# Tuning a minibinder against UPF0102 protein BIGA_0561

The target was UPF0102 protein BIGA_0561 from Bifidobacterium pullorum.

Target sequence: MDAKQLGAAGEAYAAGWLEHHGWRVLSRNWRTRYGELDIVALTPEDLIAFVEVKTRRSLRCGFPQEAVDMRKQANLRRAGVQWLLDPGHRIAHRGVRFDVVSIIVRGGRPLLHHIPGAF

Starting binder: QDRPSESDVSLLFVLMEDRGLRREVRRELRRAGFSEFLEDGDFDFSTLRSMARNPKSYAALAAIASFLLRVLDR

Structure prediction before any mutation:
Amino acid sequence: MDAKQLGAAGEAYAAGWLEHHGWRVLSRNWRTRYGELDIVALTPEDLIAFVEVKTRRSLRCGFPQEAVDMRKQANLRRAGVQWLLDPGHRIAHRGVRFDVVSIIVRGGRPLLHHIPGAF
Amino acid sequence: QDRPSESDVSLLFVLMEDRGLRREVRRELRRAGFSEFLEDGDFDFSTLRSMARNPKSYAALAAIASFLLRVLDR
């Protein structure tokens, strides 16, 4: 499985995991000139979460580096604003949050670590 | 001015973390005649929270949303 396929598999697993935990996935791979929003979802607490998904095969080092650098944070915030302004995204919510989901893909069930409000 | 949408209010919280956008919004509020919301200095979290709960601020919130749409869609 190449890097593109690994990333897509990780994102699909994350979306399914969130839905299993009561989240409603609103968008996937939503593109702007500032970057791509991997997953946008409504949490069970009625927050819109912008979820960045990081996927690796490294079992030795544990989870992927979960930090998002400051430039990417700024770009993801701009993309999030653009998502909220889209006329097709009139979704009742109480606020917004930026999350990270880190996934290690291995022979068995993937390992997933969810960081609410990562930035 | 009509009540801003929840998305309009949520834009204010995103602005807390983007200094460049805060500066652009401050400039637009001044240009559009909403300077009263800039009197207390920086466009900070307490100011944003106050505006979100104050009907007198709704026109300014709508102006922010319209401005951001123009800036970010360019």
């Amino acid at each position: 499985m190449d890097a593109k396929q690994l990333g897509a598999a990780g994102e699909a697993y994350a979306a399914g995991w969130l839905e299993h935990h009561g989240w409603r996935v609103l968008s996937r791979n939503w593109r702007t000139r500032y970057g791509e929003l991997d997953i946008v979802a409504l949490t069970p607490e009625d927050l819109i979460a912008f979820v960045e998904v990081k996927t690796r095969r490294s079992l030795r080092c544990g989870f992927p580096q979960e930090a998002v650098d400051m430039r990417k944070q700024a770009n993801l915030r701009r993309a999030g604003v653009q998502w909220l302004l889209d006329p097709g995204h009139r979704i009742a919510h109480r606020g917004v949050r930026f999350d990270v989901v880190s996934i290690i893909v291995r022979g068995g069930r993937p390992l997933l670590h969810h960081i609410p409000g990562a930035f | 001015q009509d009540r801003p949408s929840e998305s309009d209010v949520s834009l204010l919280f995103v602005l807390m973390e983007d200094r460049g956008l805060r500066r652009e919004v401050r400039r637009e509020l001044r240009r559009a005649g909403f300077s009263e919301f800039l009197e207390d200095g920086d466009f900070d979290f307490s100011t944003l929270r106050s505006m979100a709960r104050n009907p007198k601020s709704y026109a300014a919130l709508a102006a922010i949303a319209s401005f951001l749409l123009r800036v970010l869609d360019r």

All structures and effects on binding described here were computed predictions, not measurements.

## The first helix and the target's hydrophobic patch

One would expect the L11I variant to bind the target much more tightly than the starting binder. In the binder's first helix, Leu11 had rested against the target's Val81, Leu84 and Leu85, and Ile11 kept those partners, while the binder's Ser10 reached target Val96. Isoleucine branches closer to the backbone, which may have suited this hydrophobic patch better. This design became the parent sequence.

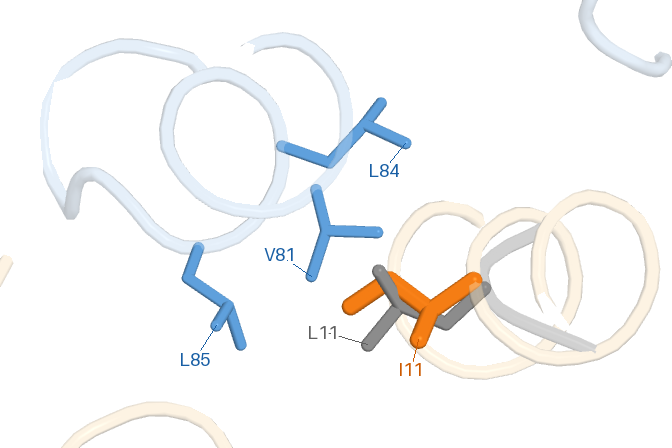
L11I beside target Val81, Leu84 and Leu85, with the old side chain in gray, the new one in orange and target residues in blue. Throughout, dashed lines are the polar contacts of just the one model drawn; the text goes by what most predictions agree on, which may be fewer bonds.

The D18E/L68R/L69M variant was predicted to lose affinity and was set aside. Binder position 18 traded a salt bridge with target Arg78 for packing against Ala74 and Arg77. In the binder's fifth helix, position 68 shifted from target Val81 to Leu85, which Met69 no longer held. The lost charge pair or the new charge beside a hydrophobic surface could have hurt, but neither was tested alone.

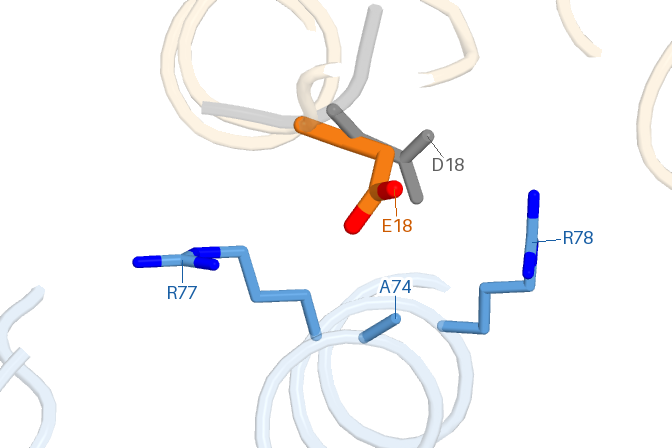
D18E beside target Ala74, Arg77 and Arg78.

Compared with the parent sequence, the binder carrying E6S showed a gain in predicted affinity. Glu6 had touched target Ala92 and His93 and hydrogen-bonded to the His93 backbone. Ser6 gave up only Ala92, suggesting that a small, neutral side chain was enough at the start of the first helix. E6S joined L11I in the parent sequence.

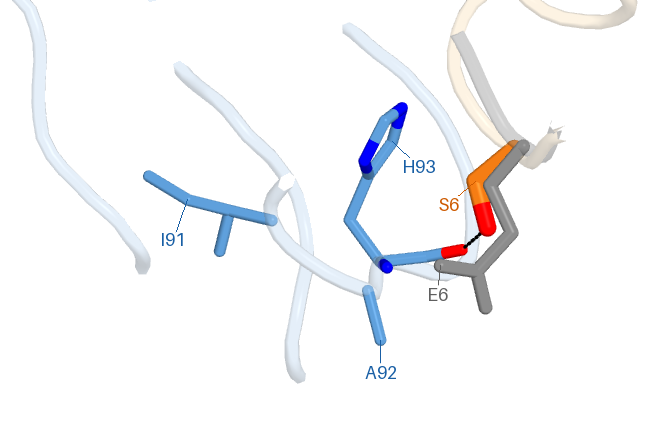
E6S beside target Ile91, Ala92 and His93.

## The margins of the binding face

The F45L variant would be expected to bind much more weakly than the parent sequence. Neither side chain at this fourth-helix position touched the target consistently, yet binder Ser7 lost target Leu84, and binder Leu68 lost target Val81. The aromatic ring may have supported the binder's own shape.

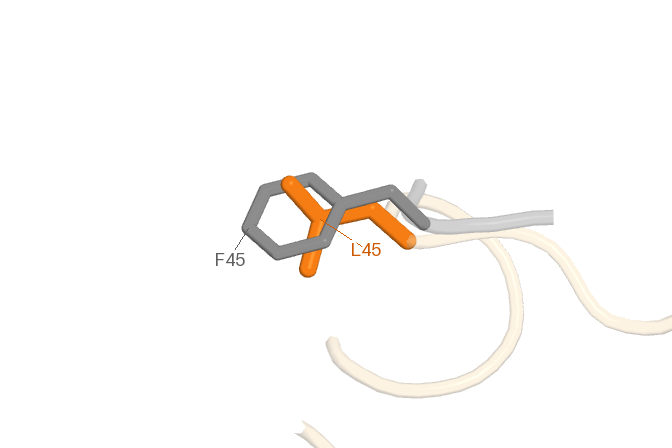
F45L, with no target residue close enough to draw.

The L21M variant was predicted to lose much of its affinity. Leu21, in the binder's second helix, had only grazed target Arg78, and Met21 made no lasting contact. So small a local change hardly explains the drop, though flexible methionine may have altered how the binder's helices sat together. Neither F45L nor L21M was kept.

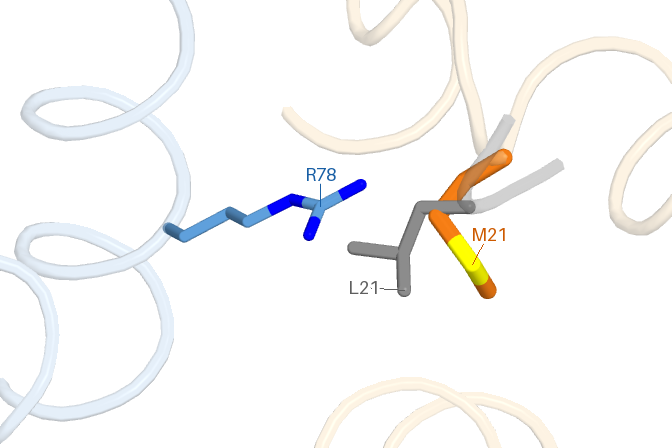
L21M near target Arg78.

## Around the target's Arg77 and Arg78

The binder carrying E17S/D18F/D73E showed a loss of modelled affinity and was dropped. Ser17 hydrogen-bonded to target Arg77, where Glu17 had packed. Phe18 lay against target Ala74, Arg77 and Arg78 but could not form aspartate's salt bridge, and position 73 lost its faint contact with target Arg33 and Gln82. Removing negative charges opposite the arginines is a plausible cause, although the mutations cannot be separated.

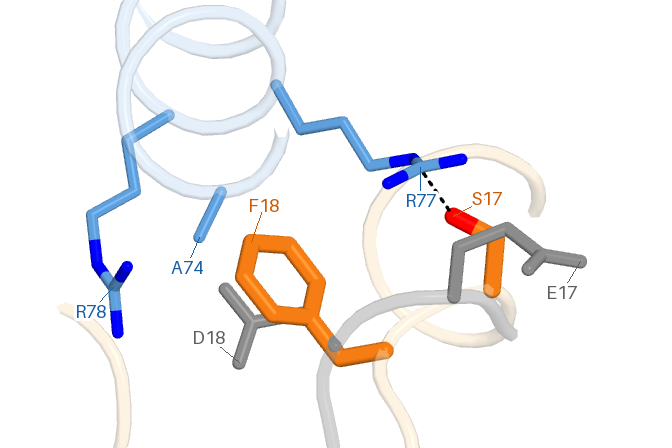
E17S and D18F beside target Ala74, Arg77 and Arg78.

One would expect E17Q to bind more weakly than the parent sequence. Gln17 still leaned on target Arg77, but the binder's Ser6 and Ser7 lost their hydrogen bonds to the target backbone. New hydrophobic contacts along the first helix apparently did not compensate, so Glu17 stayed.

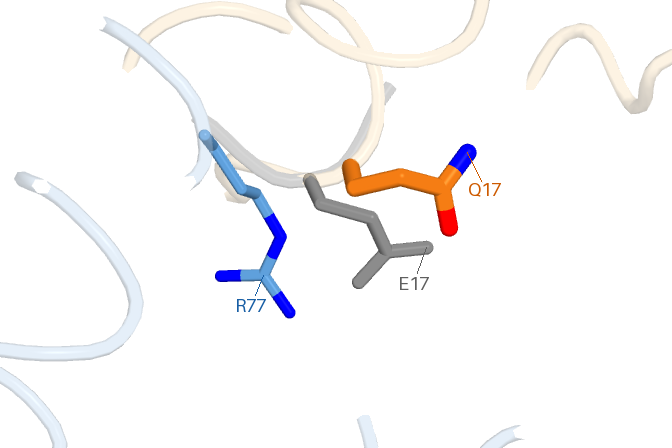
E17Q beside target Arg77.

The V14I/L68Y/R74F variant was predicted to lose affinity. Ile14 kept valine's contacts with target Arg77 and Val81 and added Val96 and Phe98. The binder's terminal Arg74 had only brushed target Arg33, whereas Phe74 spread across Tyr34, Arg78, Val81, Gln82 and Leu85. However, Tyr68 lost leucine's contact with target Val81, and binder Glu17 came off target Arg77. The extra bulk may have rearranged the interface more than it reinforced it, and the design was discarded.

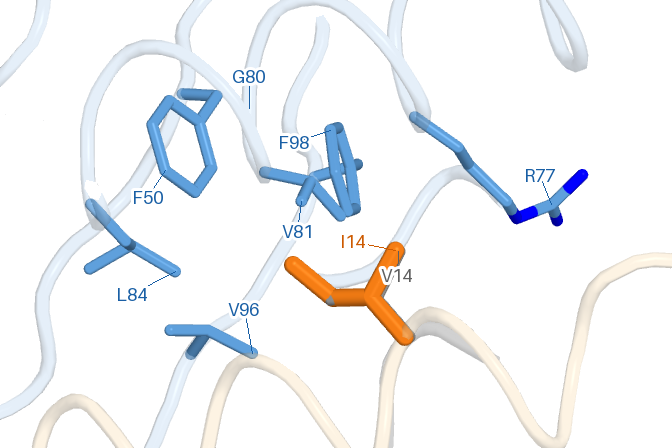
V14I among target residues including Arg77, Val81, Val96 and Phe98.

## The two ends of the binder

Relative to the parent sequence, the binder carrying S7M showed a large loss of predicted affinity. Ser7 had touched target Leu84 and hydrogen-bonded to its backbone. Met7 reached the target's Leu84, Arg90 and His93, but its side chain cannot donate a hydrogen bond, and the added packing seems to have been a poor trade.

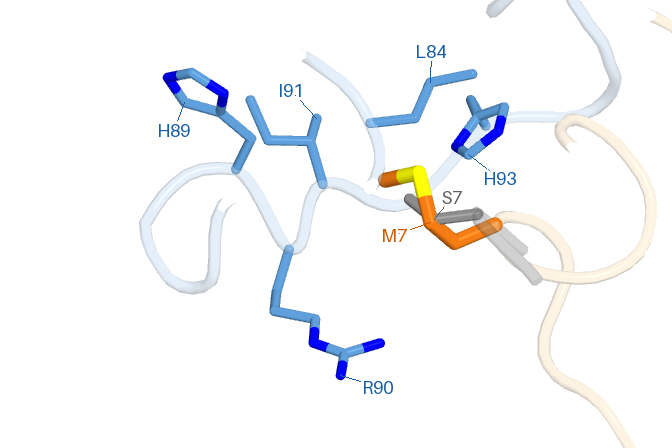
S7M beside target Leu84, Arg90 and His93.

The L72E variant would be expected to bind far more weakly. Leu72 had nestled among target Tyr34, Arg78, Val81 and Gln82, with its backbone hydrogen-bonded to Arg33 and Gln82. Glu72 retained only a glancing contact with Arg33. Even with arginines nearby, a carboxylate apparently could not replace leucine's nonpolar packing.

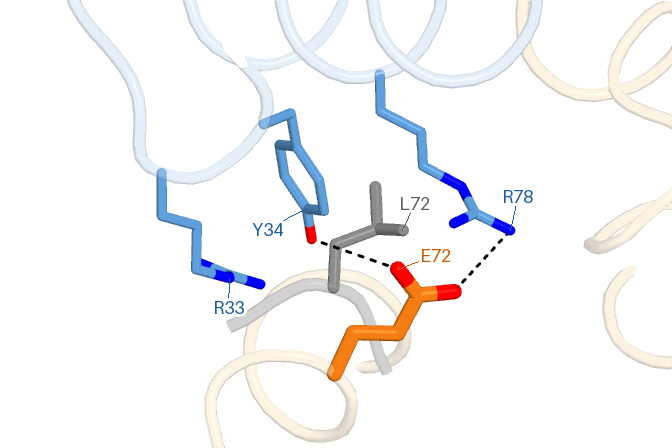
L72E near target Arg33, Tyr34 and Arg78, with the old binder laid onto the new pose.

The S5W variant was predicted to suffer a steep fall in affinity. Ser5, just before the binder's first helix, had scarcely met target Arg90. Trp5 lay against target Arg94 and Gly95 and formed hydrogen bonds with the backbone of His93 and Arg94. Meanwhile the binder's Ser6 and Ser7 lost their own bonds to the target backbone, so the large ring may have gained its contacts at its neighbours' expense.

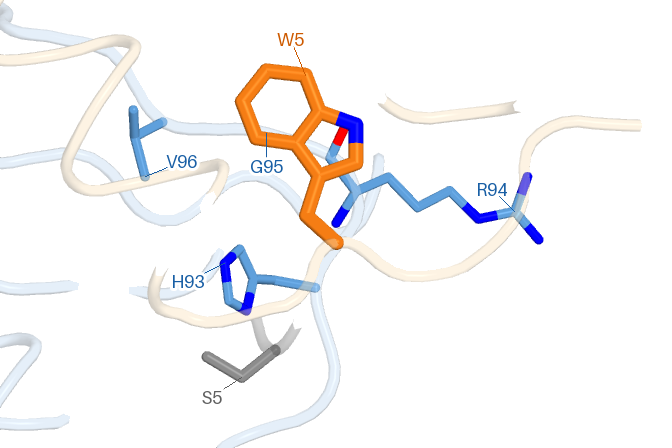
S5W beside target His93, Arg94, Gly95 and Val96, with the old binder superimposed on the new pose.

The binder carrying S7Y showed a large loss of computed affinity. Tyr7 packed widely, from target Leu84 to His93, and hydrogen-bonded to the backbone of His89, Arg90 and Ile91. Like methionine, though, it gave up serine's bond to the Leu84 backbone, and binder Ser6 also lost its bond to target His93. Where a hydrogen bond formed seemed to matter more than how many did. None of these four mutations entered the parent sequence.

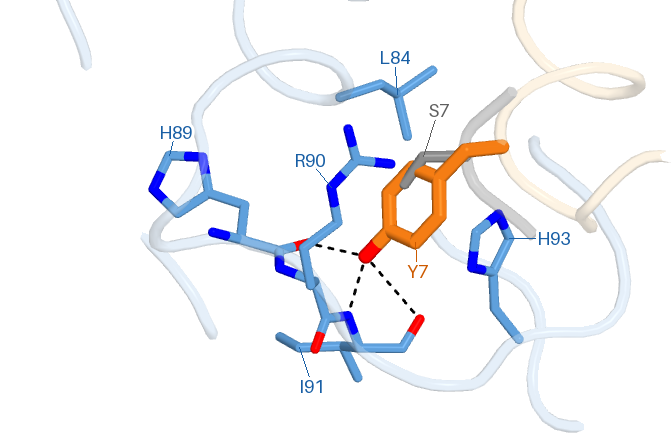
S7Y beside target Leu84, His89, Arg90, Ile91 and His93.

## Along the target helix and near its Arg33

One would expect L68D to bind much more weakly than the parent sequence. Leu68 had rested on target Val81, whereas Asp68 found no stable partner, and binder Ile11 lost Val81 as well. A short, charged side chain probably sat badly beside this nonpolar surface, and leucine was retained.

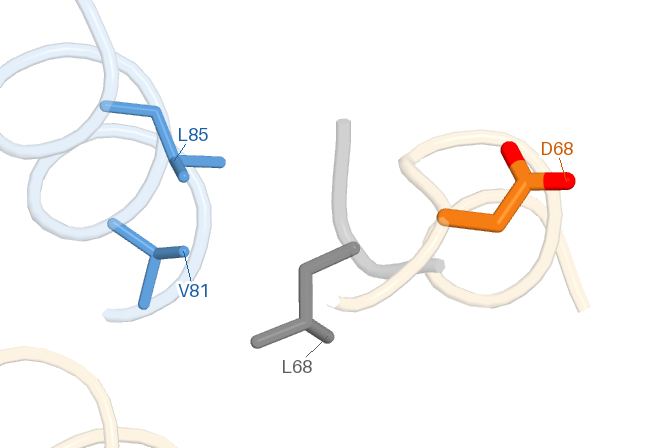
L68D near target Val81 and Leu85.

The E17Y variant was predicted to keep roughly the affinity of the parent sequence and was not adopted. Tyr17 lay against target Arg77, as Glu17 had. A negative charge was therefore not essential, and charge alone cannot explain the glutamine result. An aromatic ring can also pair well with arginine, which may have compensated.

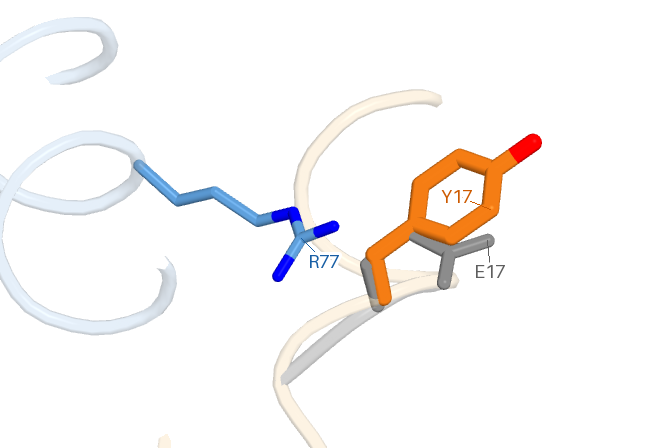
E17Y beside target Arg77.

The binder carrying V71N showed a sharp loss of modelled affinity and was set aside. The backbone of Val71 had hydrogen-bonded to target Arg33, while Asn71 had no persistent contact. Since that bond did not involve the side chain, the effect was probably indirect, perhaps through looser packing of the binder's fifth helix.

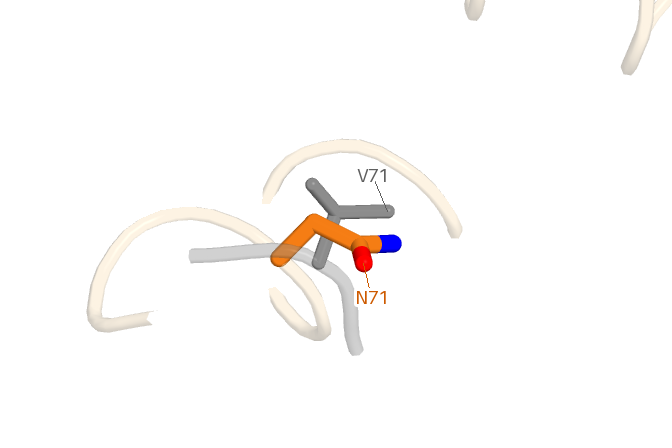
V71N with the old binder laid onto the new pose and no target residue close enough to draw.

## The target's His89 loop and the binder's second helix

The S7N/G20K/A65K variant would be expected to bind more tightly than the parent sequence. Asn7 preserved serine's hydrogen bond to the target's Leu84 backbone and added a bond to the His89 backbone. Binder position 20 stayed out of steady contact, and position 65 still only skimmed target Leu85. Elsewhere, binder Glu17 formed a salt bridge with target Arg77, while Asp18 lost its bridge to target Arg78 and Leu68 left target Val81.

Asn7 offers the most visible explanation, but the lysines could have contributed through helix stability or overall charge, and no design separated them. All three mutations were carried into the parent sequence.

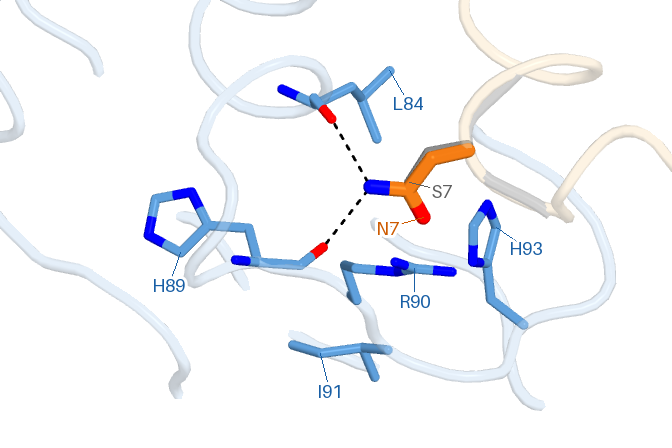
S7N beside target Leu84, His89, Arg90, Ile91 and His93.

The E28M variant was predicted to have about the same affinity as this new parent sequence. Neither residue at this second-helix position engaged the target. Binder Asn7 picked up a hydrogen bond to the target's Ile91 backbone, while binder Glu17 lost its salt bridge, changes that may have offset each other. The mutation was not kept.

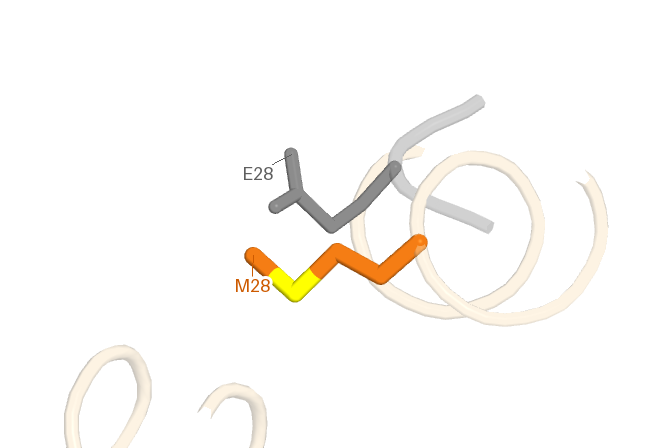
E28M with the old binder superimposed on the new pose and no target residue near enough to show.

## What this target wants from a binder

The best design overall was E6S/S7N/L11I/G20K/A65K. Its interface was modelled with confidence, and it was predicted to bind far better than the starting binder.

Final sequence: QDRPSSNDVSILFVLMEDRKLRREVRRELRRAGFSEFLEDGDFDFSTLRSMARNPKSYAALAAIKSFLLRVLDR

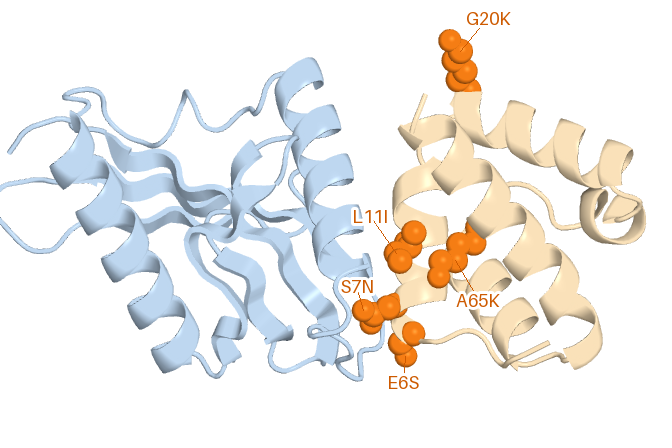
The final complex, with the target in pale blue, the binder in pale orange and side chains that differ from the start as orange spheres.

The predictions favored a hydrophobic core of moderate-sized side chains over the target's Val81, Leu84 and Leu85. The binder supplied it with Ile11, which clearly outperformed leucine, along with Val14, Leu15 and Leu69.

Beside that core, they favored compact polar residues: binder Ser6 and Ser10 at target His93, and a serine or asparagine at binder position 7 to hydrogen-bond with the target's Leu84 backbone. Opposite target Arg77, glutamate or tyrosine at binder position 17 did better than glutamine.

They also favored keeping the binder's Phe45, which met target Arg94 and Gly95 in the final model, and its Leu21, Leu68, Val71 and Leu72. Those four were not among the final steady contacts, yet replacing each had sharply lowered predicted affinity. The changes to avoid were polar or charged replacements for these fifth-helix residues, and bulky side chains at binder positions 5 and 7, where extra contacts came with much weaker predicted binding.